The target, a DUF3231 family protein from Bacillus, presents a mostly helical surface on which alanines, leucines and other nonpolar residues lie beside aspartates and glutamates. A binder has to cover the greasy parts while leaving the carboxylates access to water or a polar partner.

Target sequence: MLHYGEVFDIWSYLLAAQGAIASHQVFMNHTGDEDLKKFLESLIENDINSEIEELKTLLKVNGVALPPAPPERPVASIEDIPPGARINDAEIAAAVATGLAAGLVTCSQVMG

The starting design is an 86-residue minibinder that lays two helices against this surface: DNDDDDDDTDDREGRRRIAKERIIRFLRELKQLLRRNIKDIVKDAKEDDDDGDDEAEEEAEERIRELFELLQMIMQFIMIYFRLQQ

Structure prediction before any mutation:
């Protein structure tokens, strides 16, 4: 059984993880680095999706309504993105690292 | 004649590639750590295990320290990669 603080933290994590799929799809449209792109694909398909399903099950068993999920972002060519609006690989890596770290802080709050 | 190529460009790209490899490696470490923590949360919620009374606080502090060390390493290599891109 989850306590009230754990419910909020897990619910908030799930909301953010669902949004992270969309944001990381945007990053995949921006990067020309195949290693980074493969990492982002794997992160979505093998880690974020799996975590979402596990946390959805956990919230449902505890009688908690699920947060909404935003729609996925379609594939787009970098040529359709104006140069001044593009995100470079270093910015993508920093954003991904920050998102993973935020998730780890949330986990520490639930477990602590 | 001054048509010799500048060898600094090749060395710079080599160092940039190494920095990129380090960034991706550390992102994988963060991903794996997060994956383990999520599985622990799900497991603990299912199994109602109550063994970690006093040590739970010390374990949480160690997890935060480990996270901070990983973040510092990733940010250092991101800064190296960004500088070499110019």
């Amino acid at each position: 059984m989850l306590h009230y603080g754990e419910v909020f933290d897990i619910w908030s994590y799930l909301l953010a993880a669902q949004g992270a799929i969309a944001s990381h799809q945007v990053f995949m449209n921006h990067t020309g680095d195949e290693d980074l792109k493969k990492f982002l694909e794997s992160l979505i398909e093998n880690d974020i999706n799996s975590e979402i399903e596990e946390l959805k099950t956990l919230l449902k068993v505890n009688g908690v309504a699920l947060p909404p999920a935003p729609p996925e972002r379609p594939v787009a060519s970098i040529e359709d993105i104006p140069p001044g609006a593009r995100i470079n690989d270093a910015e993508i890596a920093a954003a991904v690292a920050t998102g993973l770290a935020a998730g780890l802080v949330t986990c520490s709050q639930v477990m602590g | 004649d001054n048509d010799d190529d500048d060898d600094d460009t090749d060395d710079r790209e080599g160092r940039r590639r190494i920095a990129k490899e380090r960034i991706i490696r550390f992102l994988r470490e963060l991903k794996q750590l997060l994956r383990r923590n999520i599985k622990d949360i799900v497991k603990d919620a299912k199994e109602d295990d109550d063994d970690g009374d006093d040590e739970a606080e010390e374990e949480a502090e160690e997890r935060i320290r480990e996270l901070f060390e990983l973040l510092q390493m990733i940010m250092q290599f991101i800064m190296i990669y960004f500088r070499l891109q110019q």

All structures and changes in binding described here come from computational prediction, and none has been measured at the bench. Each mutant is compared with the parent, the best design up to that point, and its swaps are carried forward only if it improves on that parent.

## Mutant 1: positions 37, 45 and 85

The binder takes serine in place of Asn37, glutamate in place of Ala45 and asparagine in place of Gln85. Asn37 rests on target Cys107 and Met111, Ala45 meets target Leu58, and Gln85 grazes target Asn88.

The combination is predicted to be deleterious. Ser37 loses target Met111, and Glu45 lies against target Leu2 and Leu58. A charge among leucines may be costly, though the swaps cannot be separated.

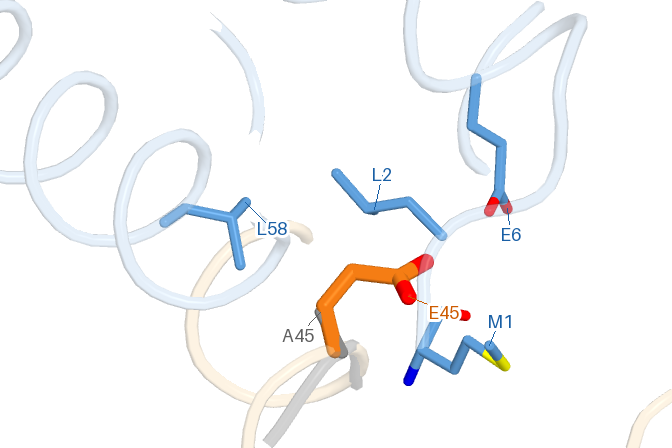
Glutamate in place of Ala45 near target Leu2, Glu6 and Leu58, with the old side chain gray, the new one orange and target residues blue. Only one of the repeated predictions is pictured each time, with dashes for its possible hydrogen bonds; the text goes by what most predictions agree on, which may be fewer bonds.

## Mutant 2: positions 35 and 85

Histidine goes in place of Arg35, which pairs with target Asp47 and hydrogen-bonds to the backbone of target Asn46. Arginine goes in place of the peripheral Gln85.

The predicted effect is neutral. His35 contacts target Asp47 and hydrogen-bonds to target Glu51, while Arg85 finds no lasting partner. One polar arrangement seems to substitute for another.

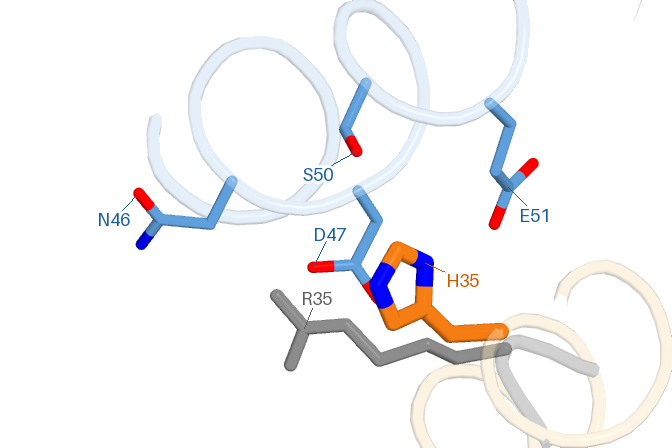
Histidine in place of Arg35, beside target Asn46, Asp47 and Glu51.

## Mutant 3: positions 17, 38 and 45

This mutant has lysine in place of Arg17, phenylalanine in place of Ile38 and isoleucine in place of Ala45. Arg17 has no regular partner, Ile38 lies among target Tyr13, Glu51, Leu55 and Cys107, and Ala45 touches target Leu58.

Predicted to be beneficial, it becomes the parent. Phe38 exchanges target Cys107 for Glu54, Ile45 adds target Leu2, and Lys17 stays free. Binder Lys46 takes over from Lys39 in pairing with target Glu54. The larger nonpolar side chains plausibly fill this end of the site better.

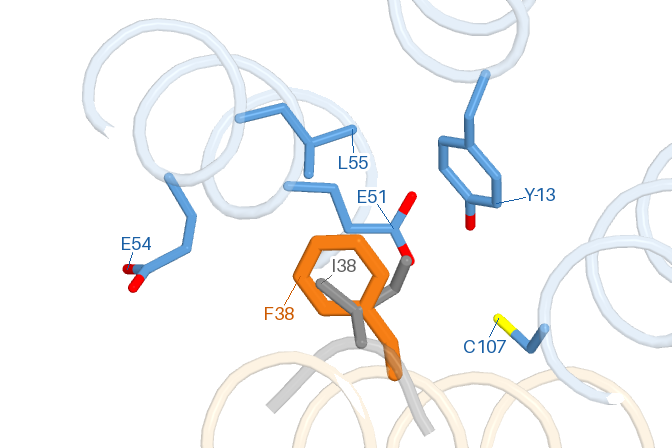
Phenylalanine in place of Ile38, among target Tyr13, Glu51, Glu54, Leu55 and Cys107.

## Mutant 4: positions 31 and 41

The swaps are phenylalanine in place of Lys31, which lies along target Phe39, Leu43 and Asp47, and methionine in place of Ile41, which contacts target Cys107 and Met111.

Together they are predicted to be neutral. Phe31 keeps the same neighbors, and Met41 extends to target Ile10 and Val110. The added packing may be worth little, or may be offset by removing a positive charge beside target Asp47.

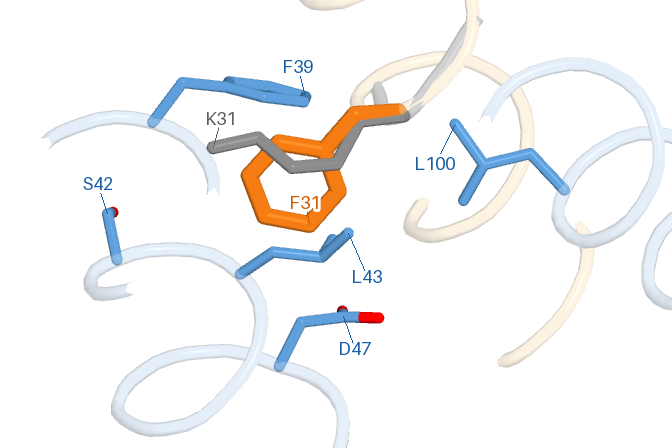
Phenylalanine in place of Lys31, near target Phe39, Leu43 and Asp47.

## Mutant 5: positions 34, 38 and 71

Lysine stands in place of Leu34, tryptophan in place of Phe38 and alanine in place of Leu71. Leu34 covers target Leu100, Gly103 and Leu104, Phe38 sits by target Tyr13, and Leu71 meets target Ala97 and Ala101.

This set is predicted to be deleterious. Lys34 forms polar bonds with target Tyr13 and Glu51, and Trp38 with target Glu54, but Ala71 loses touch and binder Lys46 gives up its salt bridge. The new bonds may not repay the lost packing and the burial of a charge.

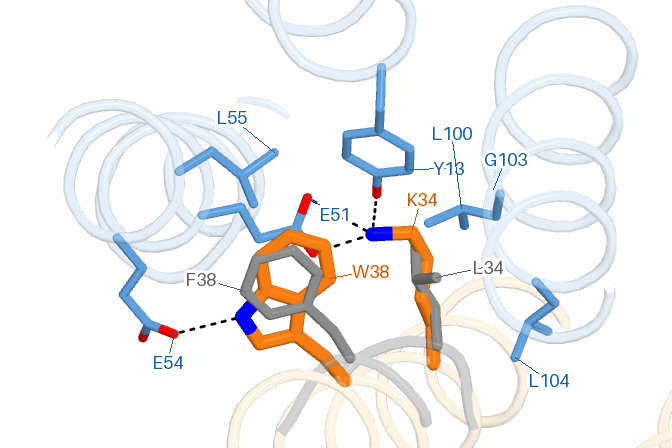
Tryptophan in place of Phe38 and lysine in place of Leu34, with target Tyr13, Glu51, Glu54 and Leu100.

## Mutant 6: positions 20 and 42

Tyrosine is put in place of Lys20, which forms salt bridges with target Asp33 and Asp89, and asparagine in place of Val42, which touches target Glu54.

The pair is predicted to be strongly deleterious. The binder cannot be placed reliably on the target, so there are no contacts to explain why.

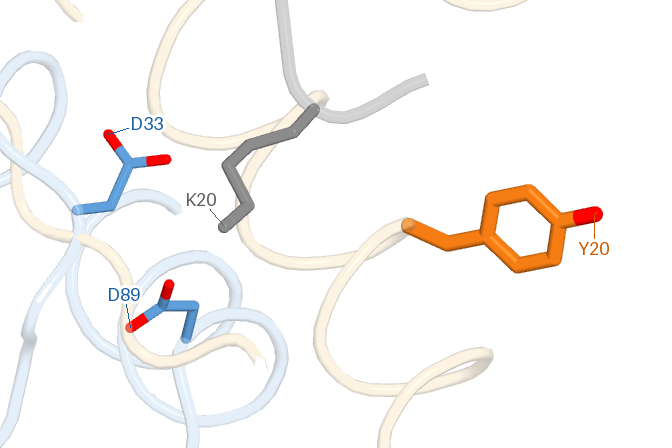
Tyrosine in place of Lys20, overlaid on the parent's pose near target Asp33 and Asp89.

## Mutant 7: positions 34 and 82

Here threonine is in place of Leu34, the residue over target Leu100, Gly103 and Leu104, and isoleucine is in place of Phe82, which rests on target Ala90.

The prediction is deleterious. Thr34 no longer reaches target Gly103, and Ile82 only brushes target Ala90. Both smaller side chains probably leave nonpolar surface less well covered.

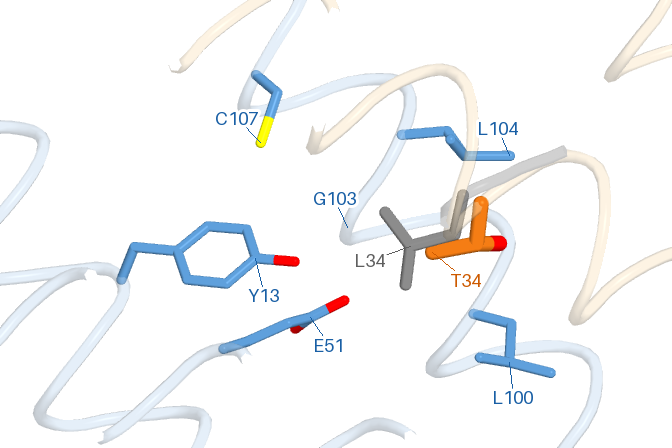
Threonine in place of Leu34, facing target Leu100, Gly103 and Leu104.

## Mutant 8: positions 20 and 41

The binder receives leucine in place of Lys20, the partner of target Asp33 and Asp89, and methionine in place of Ile41, next to target Cys107 and Met111.

These swaps are predicted to be strongly beneficial, and both pass into the parent. Leu20 lies against the same aspartates, while binder Lys17 now pairs with target Asp33 and Asp35, perhaps making up for the lost charge. Met41 again adds target Ile10 and Val110. Its presence in neutral mutant 4 hints that Leu20 matters, but neither swap is tested alone.

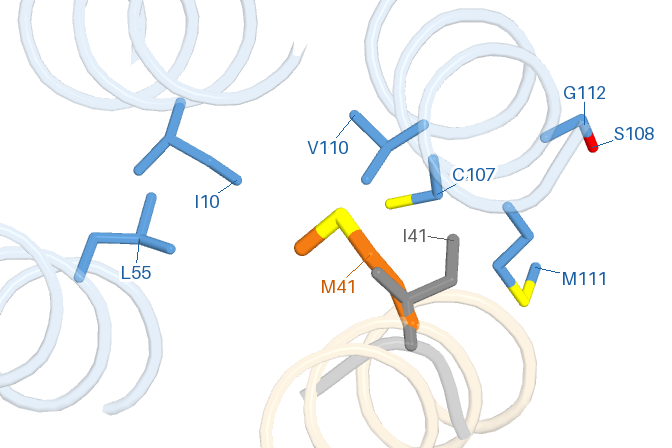
Methionine in place of Ile41, among target Ile10, Cys107, Val110 and Met111.

## Mutant 9: positions 31, 38 and 50

This mutant carries threonine in place of Lys31, isoleucine in place of Phe38 and tyrosine in place of Asp50. Lys31 runs past target Phe39 and Leu43 to pair with Asp47, Phe38 contacts target Tyr13, Leu55 and their neighbors, and Asp50 has no stable contact.

It is predicted to be strongly deleterious, and no dependable complex emerges. Since the starting design accommodates Ile38, suspicion leans toward the other swaps.

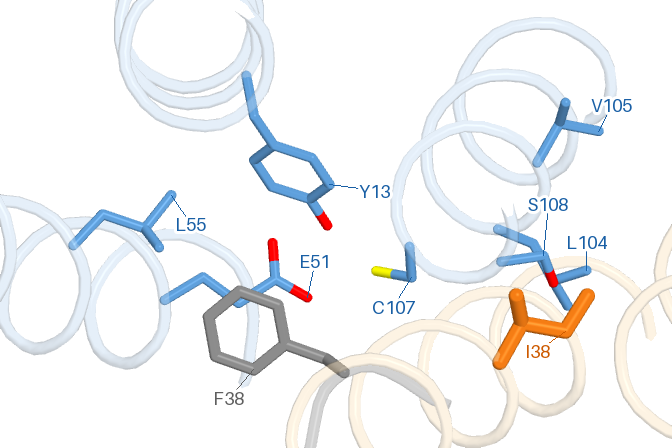
Isoleucine in place of Phe38, overlaid on the parent's pose near target Tyr13, Leu55 and Cys107.

## Mutant 10: positions 20, 37 and 40

Phenylalanine comes in place of Leu20, leucine in place of Asn37 and valine in place of Asp40. Leu20 touches target Asp33 and Asp89, Asn37 hydrogen-bonds to target Ser108 and the Leu104 backbone, and Asp40 meets target Met111.

The result is predicted to be strongly deleterious. All the new side chains make contact, but Leu37 cannot form the asparagine's hydrogen bonds, and binder Lys17 loses its salt bridges, possibly displaced by Phe20. Either loss could outweigh the extra packing.

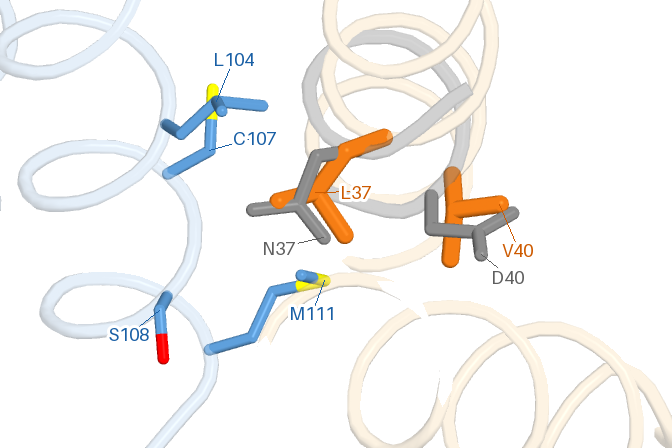
Leucine in place of Asn37 and valine in place of Asp40, by target Leu104, Cys107, Ser108 and Met111.

## Mutant 11: positions 38, 67 and 82

Alanine goes in place of both Phe38 and Leu67, and glutamine in place of Phe82. The old residues cover, respectively, the target's Tyr13 region, its Ala101 and Leu104, and its Ala90 and Glu91.

A strongly deleterious effect is predicted. None of the replacements holds a contact, so the likely cause is nonpolar packing lost from both helices at once.

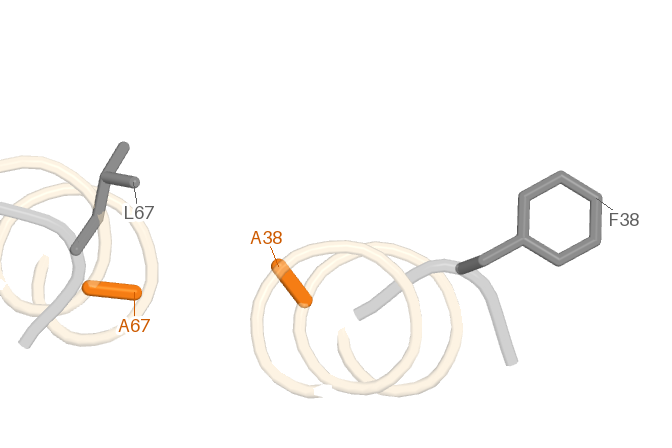
Alanine in place of Phe38 and Leu67, with the parent overlaid on the new pose and no target residue near enough to draw.

## Mutant 12: positions 20 and 28

The swaps are histidine in place of Leu20, beside target Asp33 and Asp89, and phenylalanine in place of Arg28, which leans on target Phe39.

They are predicted to be strongly deleterious. His20 hydrogen-bonds to target Asp33, but binder Lys17 loses its salt bridges and Phe28 hardly reaches target Phe39. As in mutant 10, a ring at position 20 may disturb the neighboring lysine.

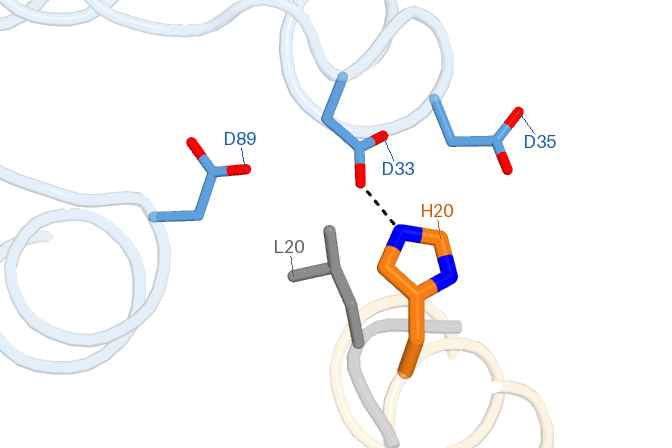
Histidine in place of Leu20, near target Asp33, Asp35 and Asp89.

## Mutant 13: positions 38, 41 and 78

Tyrosine stands in place of Phe38, leucine in place of Met41 and glutamate in place of Ile78. Phe38 and Met41 share the area around target Cys107, while Ile78 covers target Ala93 and Ala94.

The mutant is predicted to be strongly deleterious, with no trustworthy bound arrangement. A carboxylate facing alanines is a plausible liability, but contacts cannot confirm it.

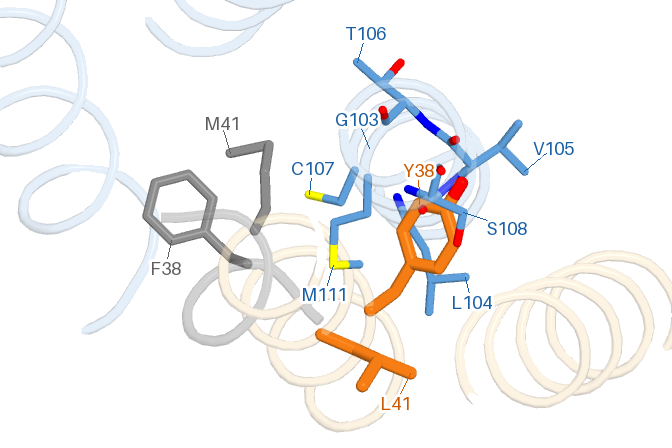
Tyrosine in place of Phe38 and leucine in place of Met41, overlaid on the parent's pose by target Leu104, Cys107 and Met111.

## Mutant 14: positions 30, 44 and 78

The binder takes methionine in place of Leu30, glutamate in place of Asp44 and phenylalanine in place of Ile78. Leu30 contacts target Ala97 and Leu100, Asp44 touches target Met111, and Ile78 meets target Ala93 and Ala94.

This combination is predicted to be deleterious. Those contacts persist and Met30 adds target Ala101, but binder Leu71 loses that alanine and binder Asn37 loses its hydrogen bonds. The longer side chains may shift how the helices sit.

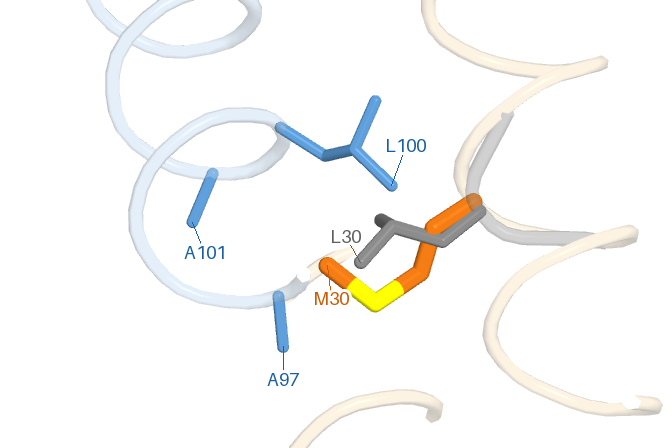
Methionine in place of Leu30, over target Ala97, Leu100 and Ala101.

## Mutant 15: positions 44, 57 and 85

Valine goes in place of Asp44, arginine in place of Glu57 and methionine in place of Gln85. Asp44 rests on target Met111 near the like charge of target Glu6, Glu57 is unengaged, and Gln85 hydrogen-bonds to target Asn88.

The set is predicted to be beneficial and becomes the parent. Val44 keeps target Met111, Arg57 touches that methionine and hydrogen-bonds to its backbone, and Met85 lies on target Asn88. Binder Ile64 gains target Val105 and Ser108. Reduced repulsion and added contact may both contribute.

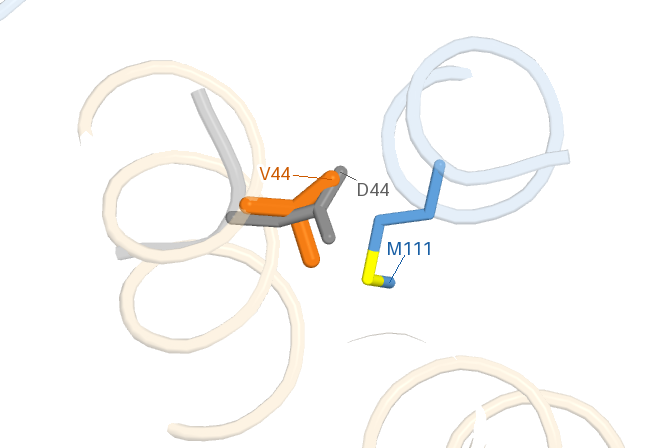
Valine in place of Asp44, beside target Met111.

## Mutant 16: positions 60 and 64

Glycine is put in place of Ala60, which skims target Ser108 and Met111, and valine in place of Ile64, which contacts target Val105 and Ser108.

The predicted effect is deleterious. Both new residues only graze target Ser108, and binder Asn37 and Arg57 lose their hydrogen bonds. Thinner packing, or glycine's flexibility, may loosen this region.

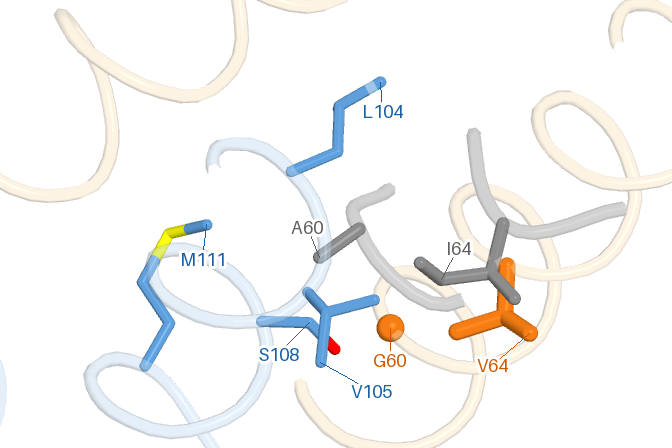
Valine in place of Ile64 and glycine in place of Ala60, opposite target Val105, Ser108 and Met111.

## Mutant 17: positions 38 and 56

This mutant has valine in place of Phe38, which touches target Tyr13, Glu51, Glu54, Leu55 and Cys107, and lysine in place of Ala56, which brushes target Met111.

It is predicted to be neutral. Val38 retains only target Glu51 and Cys107, and Lys56 remains marginal. The contacts do not explain this tolerance, but the aromatic ring appears dispensable here.

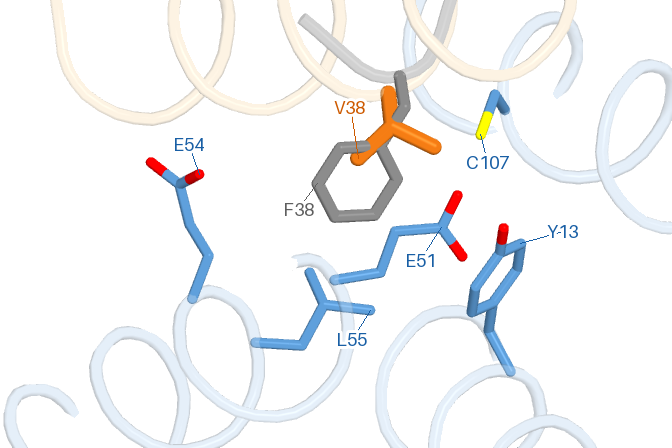
Valine in place of Phe38, with target Tyr13, Glu51, Leu55 and Cys107.

## Mutant 18: positions 30, 38 and 45

Isoleucine comes in place of Leu30, arginine in place of Phe38 and tyrosine in place of Ile45. Leu30 covers target Ala97 and Leu100, Phe38 adjoins target Tyr13 and Leu55, and Ile45 sits among target Leu2, Ile10, Leu58 and Val110.

Together they are predicted to be deleterious. Arg38 pairs with target Glu51 and Glu54 as binder Lys46 loses its bridge, and Tyr45 hydrogen-bonds to target Glu6 and the Val110 backbone. Each swapped position sheds nonpolar contacts, which the polar bonds apparently fail to replace.

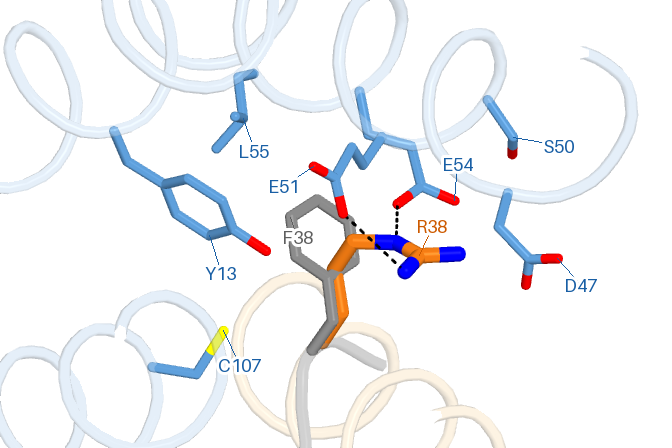
Arginine in place of Phe38, near target Tyr13, Glu51, Glu54 and Cys107.

## Mutant 19: positions 27 and 33

The swaps are asparagine in place of Leu27, which lies between target Phe39, Ala93 and Ala97, and methionine in place of Leu33, on target Leu104.

The pair is predicted to be deleterious. Met33 keeps its contact and Asn27 hydrogen-bonds to the backbones of both alanines, while binder Lys17 loses target Asp35. An amide probably suits this nonpolar spot less well than leucine.

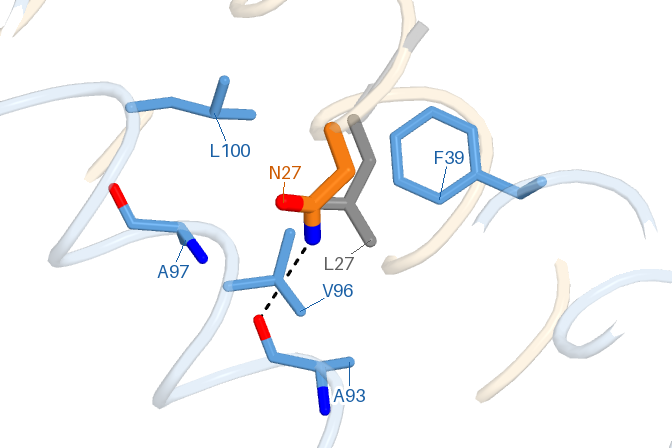
Asparagine in place of Leu27, among target Phe39, Ala93 and Ala97.

## The best design and what the predictions favor

Mutant 15 is the best design overall, and is predicted to bind far better than the starting one. It carries Lys17, Phe38 and Ile45 from mutant 3, Leu20 and Met41 from mutant 8, and its own Val44, Arg57 and Met85.

Final sequence: DNDDDDDDTDDREGRRKIALERIIRFLRELKQLLRRNFKDMVKVIKEDDDDGDDEAREEAEERIRELFELLQMIMQFIMIYFRLMQ

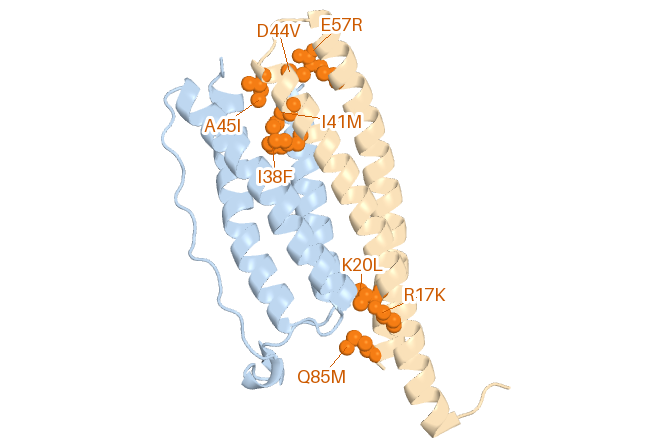
The final complex, with the target pale blue, the binder pale orange and side chains that differ from the start as orange spheres.

Because swaps always come in groups, preferences at single positions are inferences. The predictions favor a continuous nonpolar face, with binder leucines 27, 30, 34, 67 and 71, Ile64, Ile78 and Phe82 covering the target helix from Ala90 to Ser108. Binder Met41, Val44 and Ile45 extend that face toward target Leu2, Ile10 and Met111. Position 38 suits a nonpolar residue, with valine apparently serving about as well as phenylalanine.

Around this face, the favored design sets binder Lys17 against target Asp33 and Asp35, Lys31 and Arg35 against target Asp47, and Lys46 against target Glu54. It has leucine at position 20, and keeps hydrogen bonds from binder Asn37 and Arg57 to the target's last helix.

The predictions argue against rings at binder position 20, an acid near target Glu6, and shrinking several nonpolar contacts together. They also disfavor polar or charged residues within the nonpolar face, even where those residues form new hydrogen bonds or salt bridges.